# An antibody Fv against a Chloroflexota translation elongation factor-like protein

The starting design was a 228-residue antibody Fv that rested on helices, strands and loops of a translation elongation factor-like protein from Chloroflexota. All structures and binding effects described here were predicted, not measured.

Target: METYIGVVTHYYNHLGVAVLALSGELKAGDVVHLRGHSTDFYQEARSIEIHHHQVEMGRPGEDIALKVLGPVHEGDKVFLAPEATPTDPAEIDEQWLDEWAR

Starting design: VH: QVQLQQSGPELVKPGVSVKISCKASGYTFTDDEIYWVKQRPGQGLEWIGWIDPYNGETKYNEKFKGKATLTADTSSSTASMQLSSLTSEDSAVYFCARDKRNPLDYWGQGTSVTVSS VL: DIVLTQSPASLAVSLGQRATISCRASESLYGFLDDYLNWYQQKPGQPPKLLIYRASILKSGIPARFSGSGSRTDFTLTINPVEADDVATYYCQQSLSSSITFGSGTKLEIK

The predicted pose of the binder on its target:
Amino acid sequence: METYIGVVTHYYNHLGVAVLALSGELKAGDVVHLRGHSTDFYQEARSIEIHHHQVEMGRPGEDIALKVLGPVHEGDKVFLAPEATPTDPAEIDEQWLDEWAR
Amino acid sequence: QVQLQQSGPELVKPGVSVKISCKASGYTFTDDEIYWVKQRPGQGLEWIGWIDPYNGETKYNEKFKGKATLTADTSSSTASMQLSSLTSEDSAVYFCARDKRNPLDYWGQGTSVTVSS
Amino acid sequence: DIVLTQSPASLAVSLGQRATISCRASESLYGFLDDYLNWYQQKPGQPPKLLIYRASILKSGIPARFSGSGSRTDFTLTINPVEADDVATYYCQQSLSSSITFGSGTKLEIK
């Protein structure tokens, strides 16, 4: 069972960071499904920032910055997926084949 | 296998323009940005600008505004840089490189431009 | 622009010894639990080659004798042990800003 919790409103490629407008709660460590026209993967939400500060949780109505494992685009949807296994990072992006990045 | 194949060397006169191409293969061209870098003989690396092939967005180093124009053609997976109004200061090797969300992990072989009077 | 200051400008090291190259940033490169600092090797007539990214992650296929350390403003590339194949110029580069900048380079030679 996946629950819609937000949408990508901006993507900073050089940082690997998506800005999300949240409609649901997101906690560090949650498994999320990012889905859009060219985006479809599951990842753990390991780094969440608000106003340049690391936080443990984003709440409905907040804009948050999420470190993402692959490219995303404005309009991509984000779902909480507590029963899903995160996609193998190397299947999302080959850079995660690097020894210390896995 | 990711590869960025650049066009061949250019020997040109001052005042003309040249266009350098960078053909990408081995990955989805629209996933990652293409950065362009200048290196004069015996000198360091200088960022020119980048282009996002997904939406055509560009950003330029202020020094190169009016000098460099970046484009991308998704049907041929080719990024291009046009250098205009060439002077001897533009004689350098020019590289394209893929930016995969930090770092620049694959680079083209470089294109030598020589502006001779 | 974020200024990267490398030292030394050149370095001569005996085979089998340790080489240490420093890069200092004019402002912190830290964000989202990462430091956005990369290291490249460049040999004459070749493009730069990625060695280390995000301060300390070794690129696949790069020998383990290369390592990166440091955080925020102060970063170090270490080559240990130095081999003949390591004769090159080394550059640090930051991507905290999409207006990326490079250090001035450190030339490594074998003495």
């Amino acid at each position: 069972m996946e629950t819609y919790i937000g949408v990508v409103t901006h993507y900073y490629n050089h940082l690997g960071v998506a800005v999300l407008a949240l409609s649901g709660e997101l906690k560090a460590g949650d498994v999320v499904h990012l889905r859009g026209h060219s985006t479809d993967f599951y990842q753990e939400a390991r780094s969440i920032e608000i106003h340049h500060h690391q936080v443990e949780m984003g709440r409905p109505g907040e804009d948050i910055a999420l470190k993402v494992l692959g490219p995303v685009h404005e309009g991509d949807k984000v779902f909480l997926a507590p029963e899903a296994t995160p996609t193998d990072p190397a299947e999302i992006d080959e850079q995660w084949l690097d020894e210390w990045a896995r | 296998q990711v590869q960025l194949q650049q066009s061949g060397p250019e020997l040109v006169k001052p005042g003309v323009s040249v266009k350098i191409s960078c053909k990408a293969s081995g990955y989805t061209f629209t996933d990652d940005e293409i950065y362009w870098v200048k290196q004069r003989p015996g000198q360091g690396l200088e960022w020119i600008g980048w282009i996002d092939p997904y939406n055509g967005e560009t950003k330029y180093n202020e020094k190169f505004k009016g000098k460099a124009t970046l484009t991308a053609d998704t049907s041929s997976s080719t990024a291009s840089m046009q250098l205009s109004s060439l002077t001897s200061e533009d004689s350098a090797v020019y590289f394209c490189a893929r930016d995969k969300r930090n770092p620049l992990d694959y680079w083209g072989q470089g294109t030598s431009v020589t502006v001779s009077s | 622009d974020i200024v990267l200051t490398q030292s030394p400008a050149s370095l001569a090291v005996s085979l089998g010894q340790r080489a240490t190259i420093s890069c200092r940033a004019s402002e912190s490169l830290y964000g989202f639990l990462d430091d956005y600092l990369n290291w490249y090797q460049q040999k004459p007539g070749q493009p730069p080659k990625l060695l280390i990214y995000r301060a300390s992650i070794l690129k696949s296929g790069i020998p383990a004798r290369f390592s990166g350390s440091g955080s925020r403003t102060d970063f170090t590339l270490t080559i240990n042990p130095v081999e003949a194949d390591d004769v090159a110029t080394y550059y640090c580069q930051q991507s905290l800003s999409s207006s990326i900048t490079f250090g001035s380079g450190t030339k490594l030679e074998i003495k």

Numbering is sequential along each chain, not by an antibody scheme. The heavy-chain CDR-H3 loop lay against target Asn13, Gly70 and Asp93. The light-chain CDR-L1 loop covered target Leu15, Glu49 and Lys67, CDR-L2 met the target's C-terminal stretch, and CDR-L3 touched target His14. Each trial mutated the working design, meaning the best one so far.

## CDR-H3 and its neighbours

Trial 1 put glutamine in place of heavy-chain Arg101, which salt-bridged target Asp93; tyrosine in place of light-chain Gly31, which grazed target Glu49; and valine in place of light-chain Leu58, which rested on target Trp100. After these mutations, the binder was predicted to bind tighter, and all were kept. Gln101 traded the salt bridge for hydrogen bonds to target Tyr11, Gln95 and the backbone of Val68 and Gly70. The new tyrosine covered target Leu15, while the valine only brushed target Asp98. An amide both donates and accepts hydrogen bonds, which probably suited this site, though its contribution was not isolated.

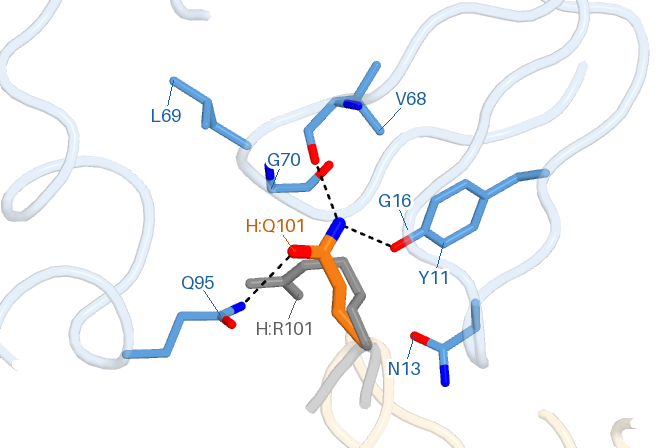
Glutamine (orange) in place of heavy-chain Arg101 (gray), with target residues including Tyr11, Val68, Gly70 and Gln95 in blue. Each close-up shows one of several predicted models, with close polar atoms joined by dashes; the text follows the consensus of the predictions, so the two can differ.

Trial 2 put lysine in place of heavy-chain Tyr54 and aspartate in place of light-chain Ser98, which lay against target His73 and His14, respectively. In this variant, the predicted interaction was greatly weakened. No reliable pose emerged, so contacts could not explain the loss.

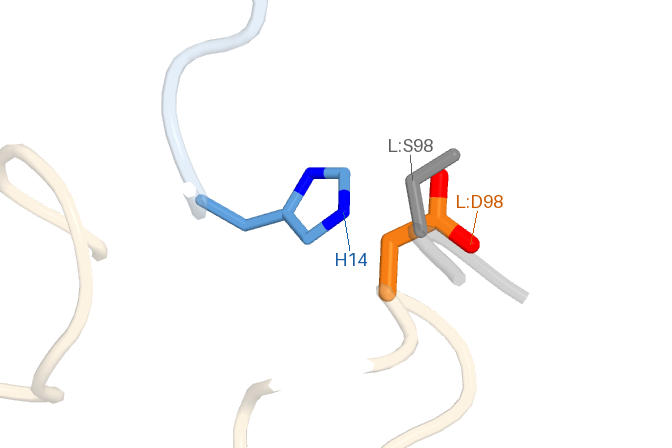
Aspartate in place of light-chain Ser98, with target His14.

Trial 3 put tyrosine in place of heavy-chain Asp32, which grazed target Asn13; tryptophan in place of heavy-chain Glu33, which pressed against that asparagine; and again lysine in place of heavy-chain Tyr54, beside target His73. The modeled complex suggested much looser binding than the working design's. The tyrosine reached target Pro71 and Asp93 and the tryptophan covered target Asn13 and His14, but the lysine found no stable partner and the pose shifted. Tryptophan's bulk or the lost ring at position 54 may have been responsible.

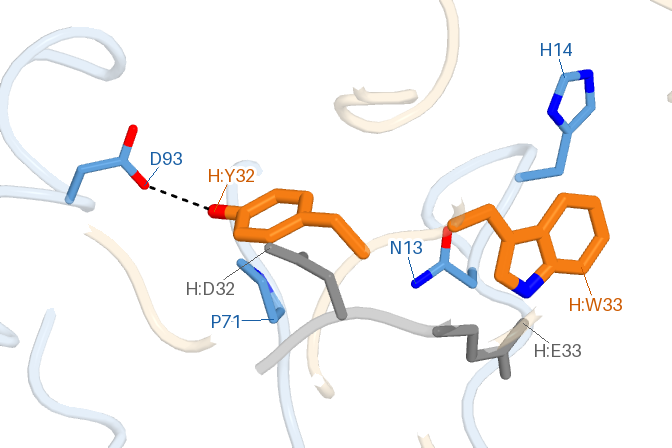
Tyrosine and tryptophan in place of heavy-chain Asp32 and Glu33, with target Asn13, His14, Pro71 and Asp93.

Trial 4 put phenylalanine in place of heavy-chain Asn102 and alanine in place of light-chain Ser95, both of which skimmed target His14. The computed effect on binding was detrimental. The phenylalanine reached target Gln95 and Trp96 and the alanine stayed peripheral, while heavy-chain Arg98 lost its salt bridge to target Glu94. Accommodating the ring may have disturbed CDR-H3.

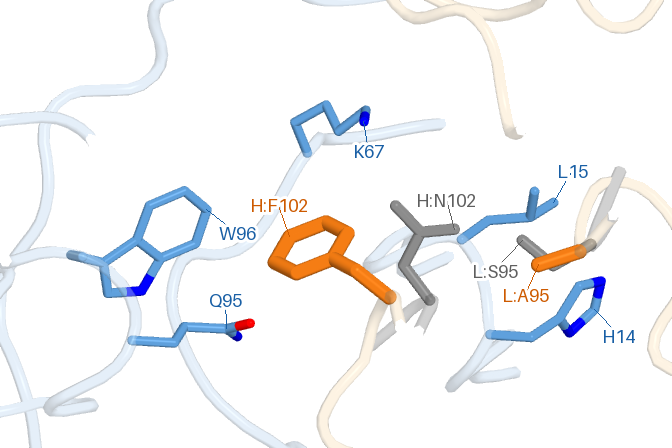
Phenylalanine in place of heavy-chain Asn102 and alanine in place of light-chain Ser95, with target His14, Leu15, Gln95 and Trp96.

Trial 5 put tyrosine in place of heavy-chain Asp32, near target Asn13, and phenylalanine in place of heavy-chain Lys100, which salt-bridged target Asp93. Due to this pair, the predicted interaction was reinforced, and both joined the working design. The tyrosine hydrogen-bonded to target Asp93. The phenylalanine settled among target Gly70, Pro71, Asp93, Gln95 and Trp96, with a backbone hydrogen bond to that glutamine. Broad ring packing and a new polar contact probably outweighed the lost salt bridge.

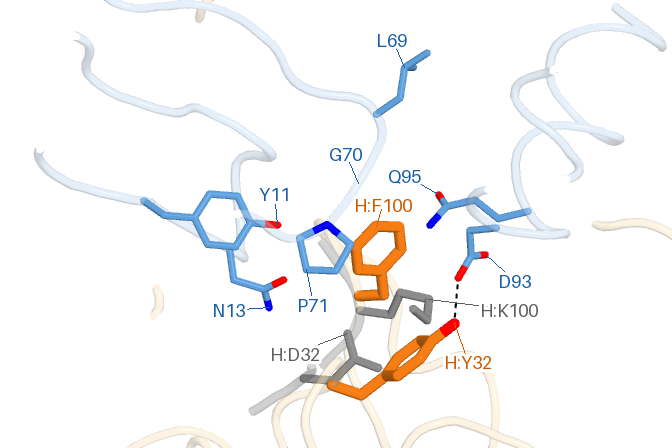
Phenylalanine and tyrosine in place of heavy-chain Lys100 and Asp32, with target Gly70, Pro71, Asp93 and Gln95.

Trial 6 put aspartate in place of that heavy-chain Phe100 and asparagine in place of light-chain Asp34, the salt-bridge partner of target Lys67. After these mutations, the binder was expected to bind far more loosely. It could not be placed reliably, so repulsion from target Asp93 and loss of the charge pair remained only plausible explanations.

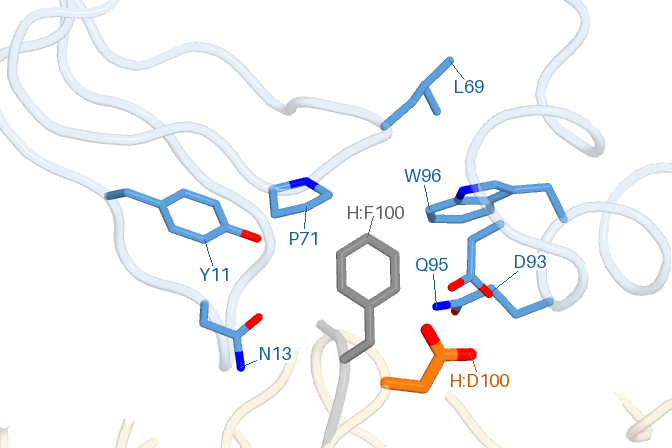
Aspartate in place of heavy-chain Phe100, laid onto the earlier pose, with target Pro71, Asp93, Gln95 and Trp96.

## The loops around target His14, Pro71 and Asp93

Trial 7 put valine in place of light-chain Leu96, whose backbone hydrogen-bonded to target His14, and asparagine in place of light-chain Ser97, which grazed that histidine. In this variant, the modeled interaction was weakened. Both new residues made only glancing contact, the backbone bond disappeared, and heavy-chain Asp99 lost a hydrogen bond to target Asn13. Valine branches close to the backbone and may have altered the loop.

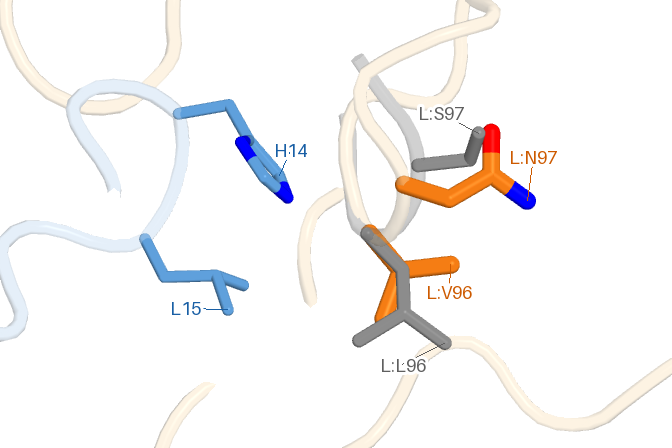
Valine and asparagine in place of light-chain Leu96 and Ser97, with target His14 and Leu15.

Trial 8 put phenylalanine in place of heavy-chain Tyr32, hydrogen-bonded to target Asp93, and leucine in place of light-chain Ile57, by then only brushing target Asp98 and Glu99. The modeled complex suggested that these loosened binding. Neither newcomer held a lasting contact, and heavy-chain Phe100 lost its hold on target Asp93 and Gln95. The tyrosine hydroxyl had probably helped organize this patch.

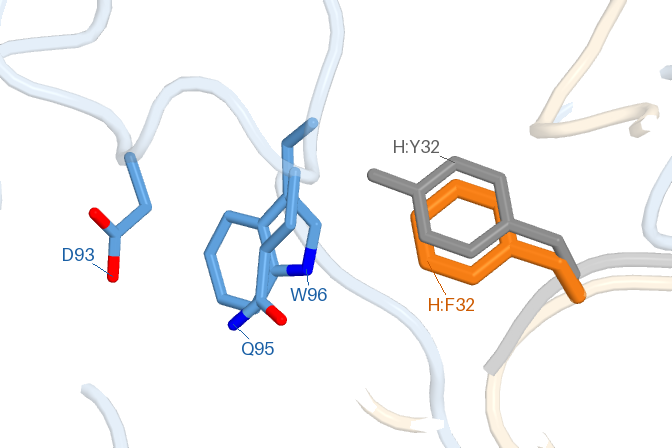
Phenylalanine in place of heavy-chain Tyr32, with target Asp93, Gln95 and Trp96.

Trial 9 put leucine in place of heavy-chain Tyr54, against target His73, and glycine in place of heavy-chain Gln101, hydrogen-bonded to target Tyr11, Asn13 and Val68. The predicted effect on binding was strongly detrimental. Leucine still touched target His73, but glycine kept only a backbone bond with target Asn13. Removing the amide's network was the likelier cause.

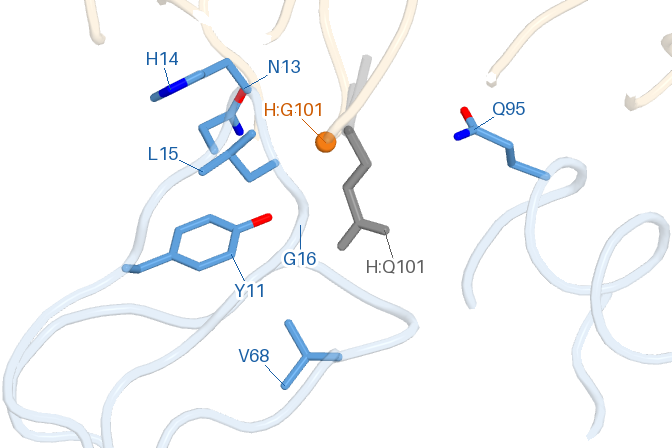
Glycine in place of heavy-chain Gln101, with target Tyr11, Asn13, Gly16 and Val68.

Trial 10 put asparagine in place of heavy-chain Tyr32 and arginine in place of heavy-chain Tyr106, which hydrogen-bonded to target Asp93 and Glu94, respectively. Due to these mutations, the computed interaction was undermined. Both bonds vanished. Asparagine was probably too short, and arginine found no steady partner despite the acidic surface nearby.

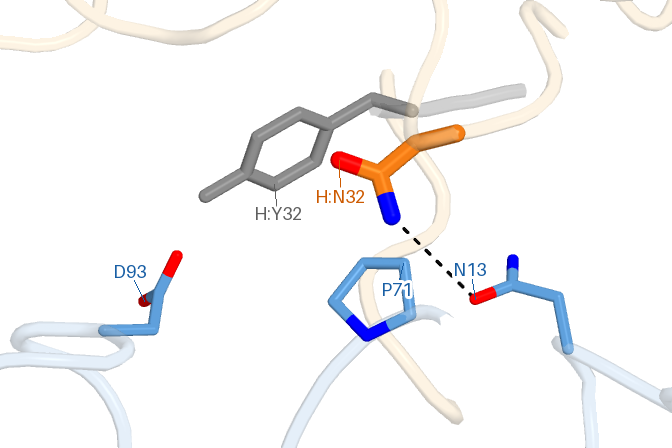
Asparagine in place of heavy-chain Tyr32, with target Asn13, Pro71 and Asp93.

Trial 11 put asparagine in place of heavy-chain Tyr54, against target His73; lysine in place of heavy-chain Phe100, spanning target Pro71 and Trp96; and tyrosine in place of light-chain Ile57, near target Glu99. Afterwards, the binder was predicted to bind much more loosely. Lysine regained the salt bridge to target Asp93 without the wider packing, and heavy-chain Tyr32 lost its bond there. The other newcomers made little or no contact. Charge pairing seemed a poor substitute for aromatic packing.

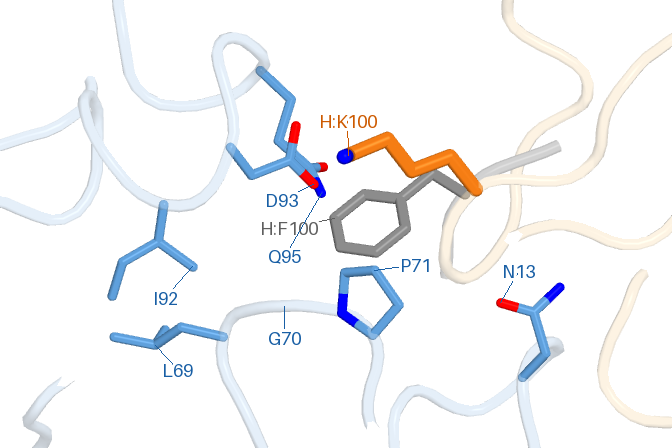
Lysine in place of heavy-chain Phe100, with target Gly70, Pro71, Asp93 and Gln95.

Trial 12 put asparagine in place of heavy-chain Asp31, against target Pro71, and phenylalanine in place of both light-chain Tyr31, against target Leu15, and light-chain Tyr53, hydrogen-bonded to target Gln95 and Asp98. In this variant, the predicted interaction was weakened. The asparagine added hydrogen bonds to target Ser38 and His73, light-chain Phe31 reached target His52, and light-chain Phe53 exchanged its bonds for packing against target Gln95. These mixed changes did not identify a cause.

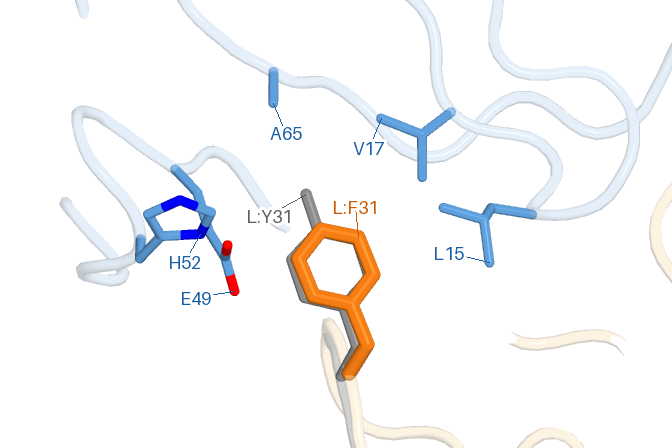
Phenylalanine in place of light-chain Tyr31, with target Leu15, Glu49 and His52.

Trial 13 put lysine in place of heavy-chain Asp31, phenylalanine in place of heavy-chain Tyr32 and histidine in place of light-chain Ser98, which contacted target Pro71, Asp93 and His14, respectively. The modeled complex suggested far looser binding. Lysine and histidine retained the old packing, but phenylalanine could not hydrogen-bond to target Asp93, and light-chain Tyr53 lost its hydrogen bonds. The missing hydroxyl likely explained only part of the drop.

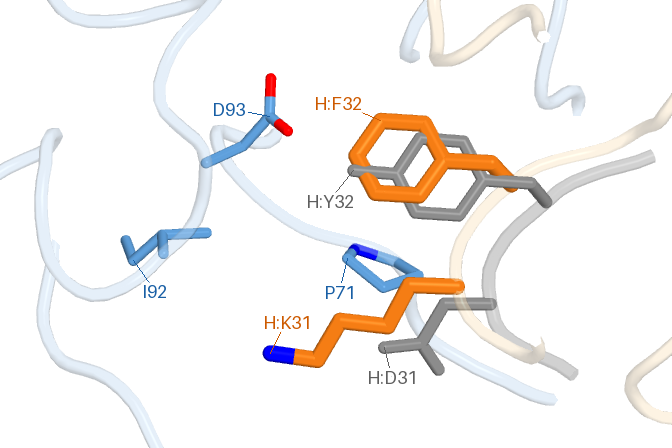
Lysine and phenylalanine in place of heavy-chain Asp31 and Tyr32, with target Pro71, Ile92 and Asp93.

Trial 14 put arginine in place of heavy-chain Glu33, against target Asn13, and methionine in place of heavy-chain Pro103, which skimmed target Gln95. The computed effect on binding was severely detrimental. The pose was too uncertain to interpret, though charge reversal or loss of proline's rigidity could have contributed.

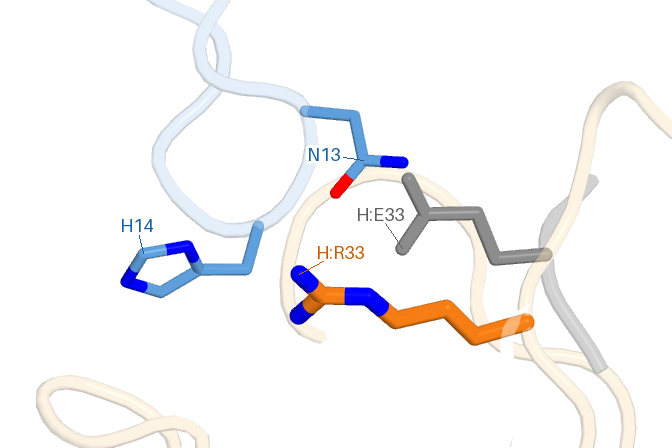
Arginine in place of heavy-chain Glu33, with target Asn13 and His14.

## The light-chain aromatic residues

Trial 15 put leucine in place of light-chain Tyr36, hydrogen-bonded to target Lys67 and the target Leu15 backbone, and isoleucine in place of light-chain Ser97, near target His14. Due to this pair, the predicted interaction was badly undermined. Leucine held no stable contact, isoleucine stayed marginal, and the pose shifted. The tyrosine had probably helped set the Fv's orientation.

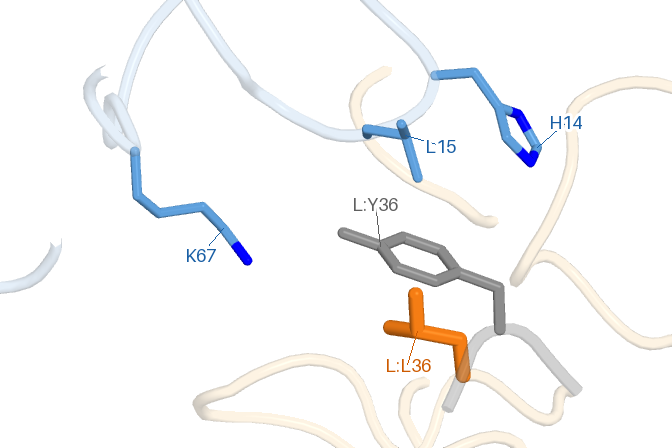
Leucine in place of light-chain Tyr36, with target His14, Leu15 and Lys67.

Trial 16 put glycine in place of heavy-chain Asn102, which grazed target Asn13 and His14, and phenylalanine in place of light-chain Tyr53, bonded to target Gln95 and Asp98. After these mutations, the binder was expected to bind tighter, and both were carried forward. Glycine formed a backbone-to-backbone hydrogen bond with target His14, and phenylalanine lay against target Gln95 and Trp96. Glycine may have let the loop approach more closely. The same phenylalanine had appeared in unfavorable trial 12, so its own effect remained unclear.

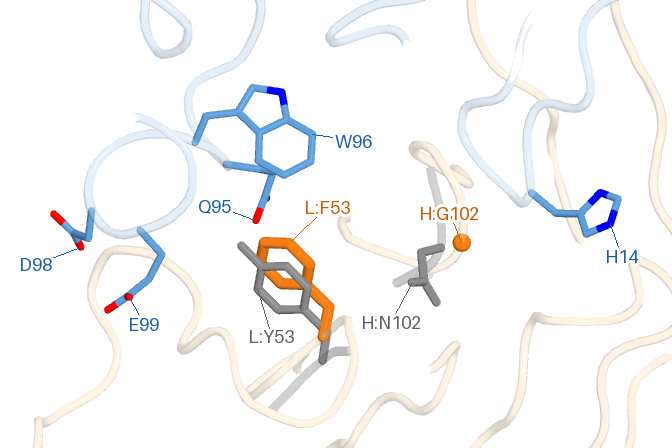
Phenylalanine in place of light-chain Tyr53 and glycine in place of heavy-chain Asn102, with target His14, Gln95 and Trp96.

Trial 17 put leucine in place of light-chain Phe32, spread across target Val17, Ser47 to Glu49 and Ala65 to Lys67; histidine in place of light-chain Phe53, against target Gln95 and Trp96; and threonine in place of light-chain Ser60, which brushed target Glu94. In this variant, the modeled interaction was weakened. Leucine lost target Val17, Ile48, Ala65 and Leu66, histidine kept only target Trp96, and heavy-chain Tyr32 lost its hydrogen bond. Threonine's new bond to the target Glu94 backbone apparently could not compensate.

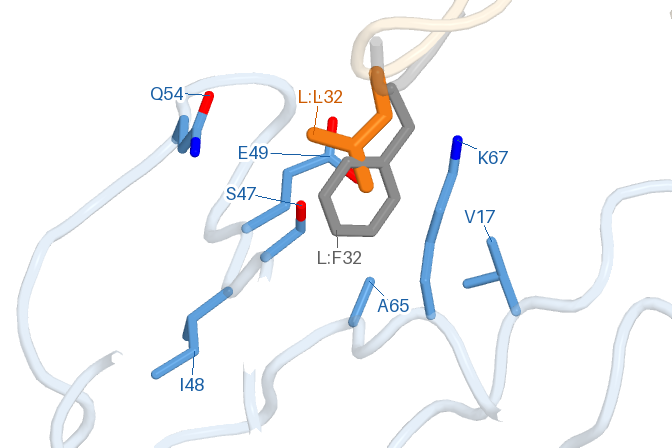
Leucine in place of light-chain Phe32, with target Val17, Ile48, Glu49, Ala65 and Lys67.

## What this target wants from a binder

The best design came from trial 16 and was predicted to bind far better than the start. It carried heavy-chain Tyr32, Phe100, Gln101 and Gly102, with light-chain Tyr31, Phe53 and Val58.

Final design: VH: QVQLQQSGPELVKPGVSVKISCKASGYTFTDYEIYWVKQRPGQGLEWIGWIDPYNGETKYNEKFKGKATLTADTSSSTASMQLSSLTSEDSAVYFCARDFQGPLDYWGQGTSVTVSS VL: DIVLTQSPASLAVSLGQRATISCRASESLYYFLDDYLNWYQQKPGQPPKLLIFRASIVKSGIPARFSGSGSRTDFTLTINPVEADDVATYYCQQSLSSSITFGSGTKLEIK

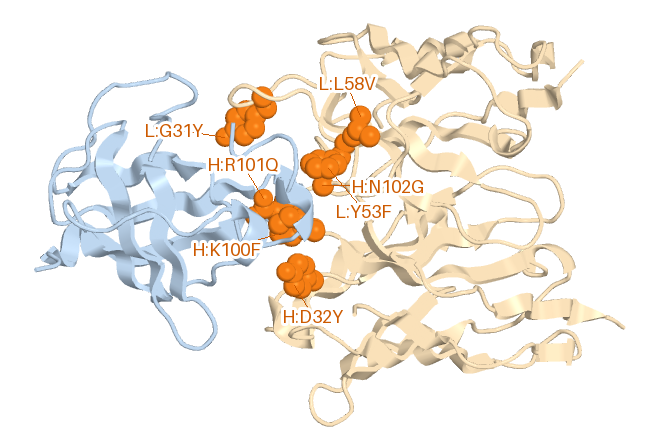
The final complex, with the target pale blue, the binder pale orange and side chains differing from the start as orange spheres.

Mutations always came in groups, so preferences at single positions are inferences. Among heavy-chain positions, the predictions favored a tyrosine at 32 reaching target Asp93, an aromatic ring at 100 against target Gln95 and Trp96, an amide at 101 bonding to target Tyr11 and nearby backbone, and glycine at 102 beside target His14. Every variant that replaced heavy-chain Glu33 or Tyr54 fared far worse.

Among light-chain positions, they favored a broad hydrophobic ring at 32, aspartate at 34 and tyrosine at 36 to hold target Lys67, and leucine at 96 with its backbone bonded to target His14. They argued against shrinking these anchors, adding bulk at heavy-chain 33 or 102, and trading well-placed aromatic residues for charged ones, even beside the target's acidic stretch.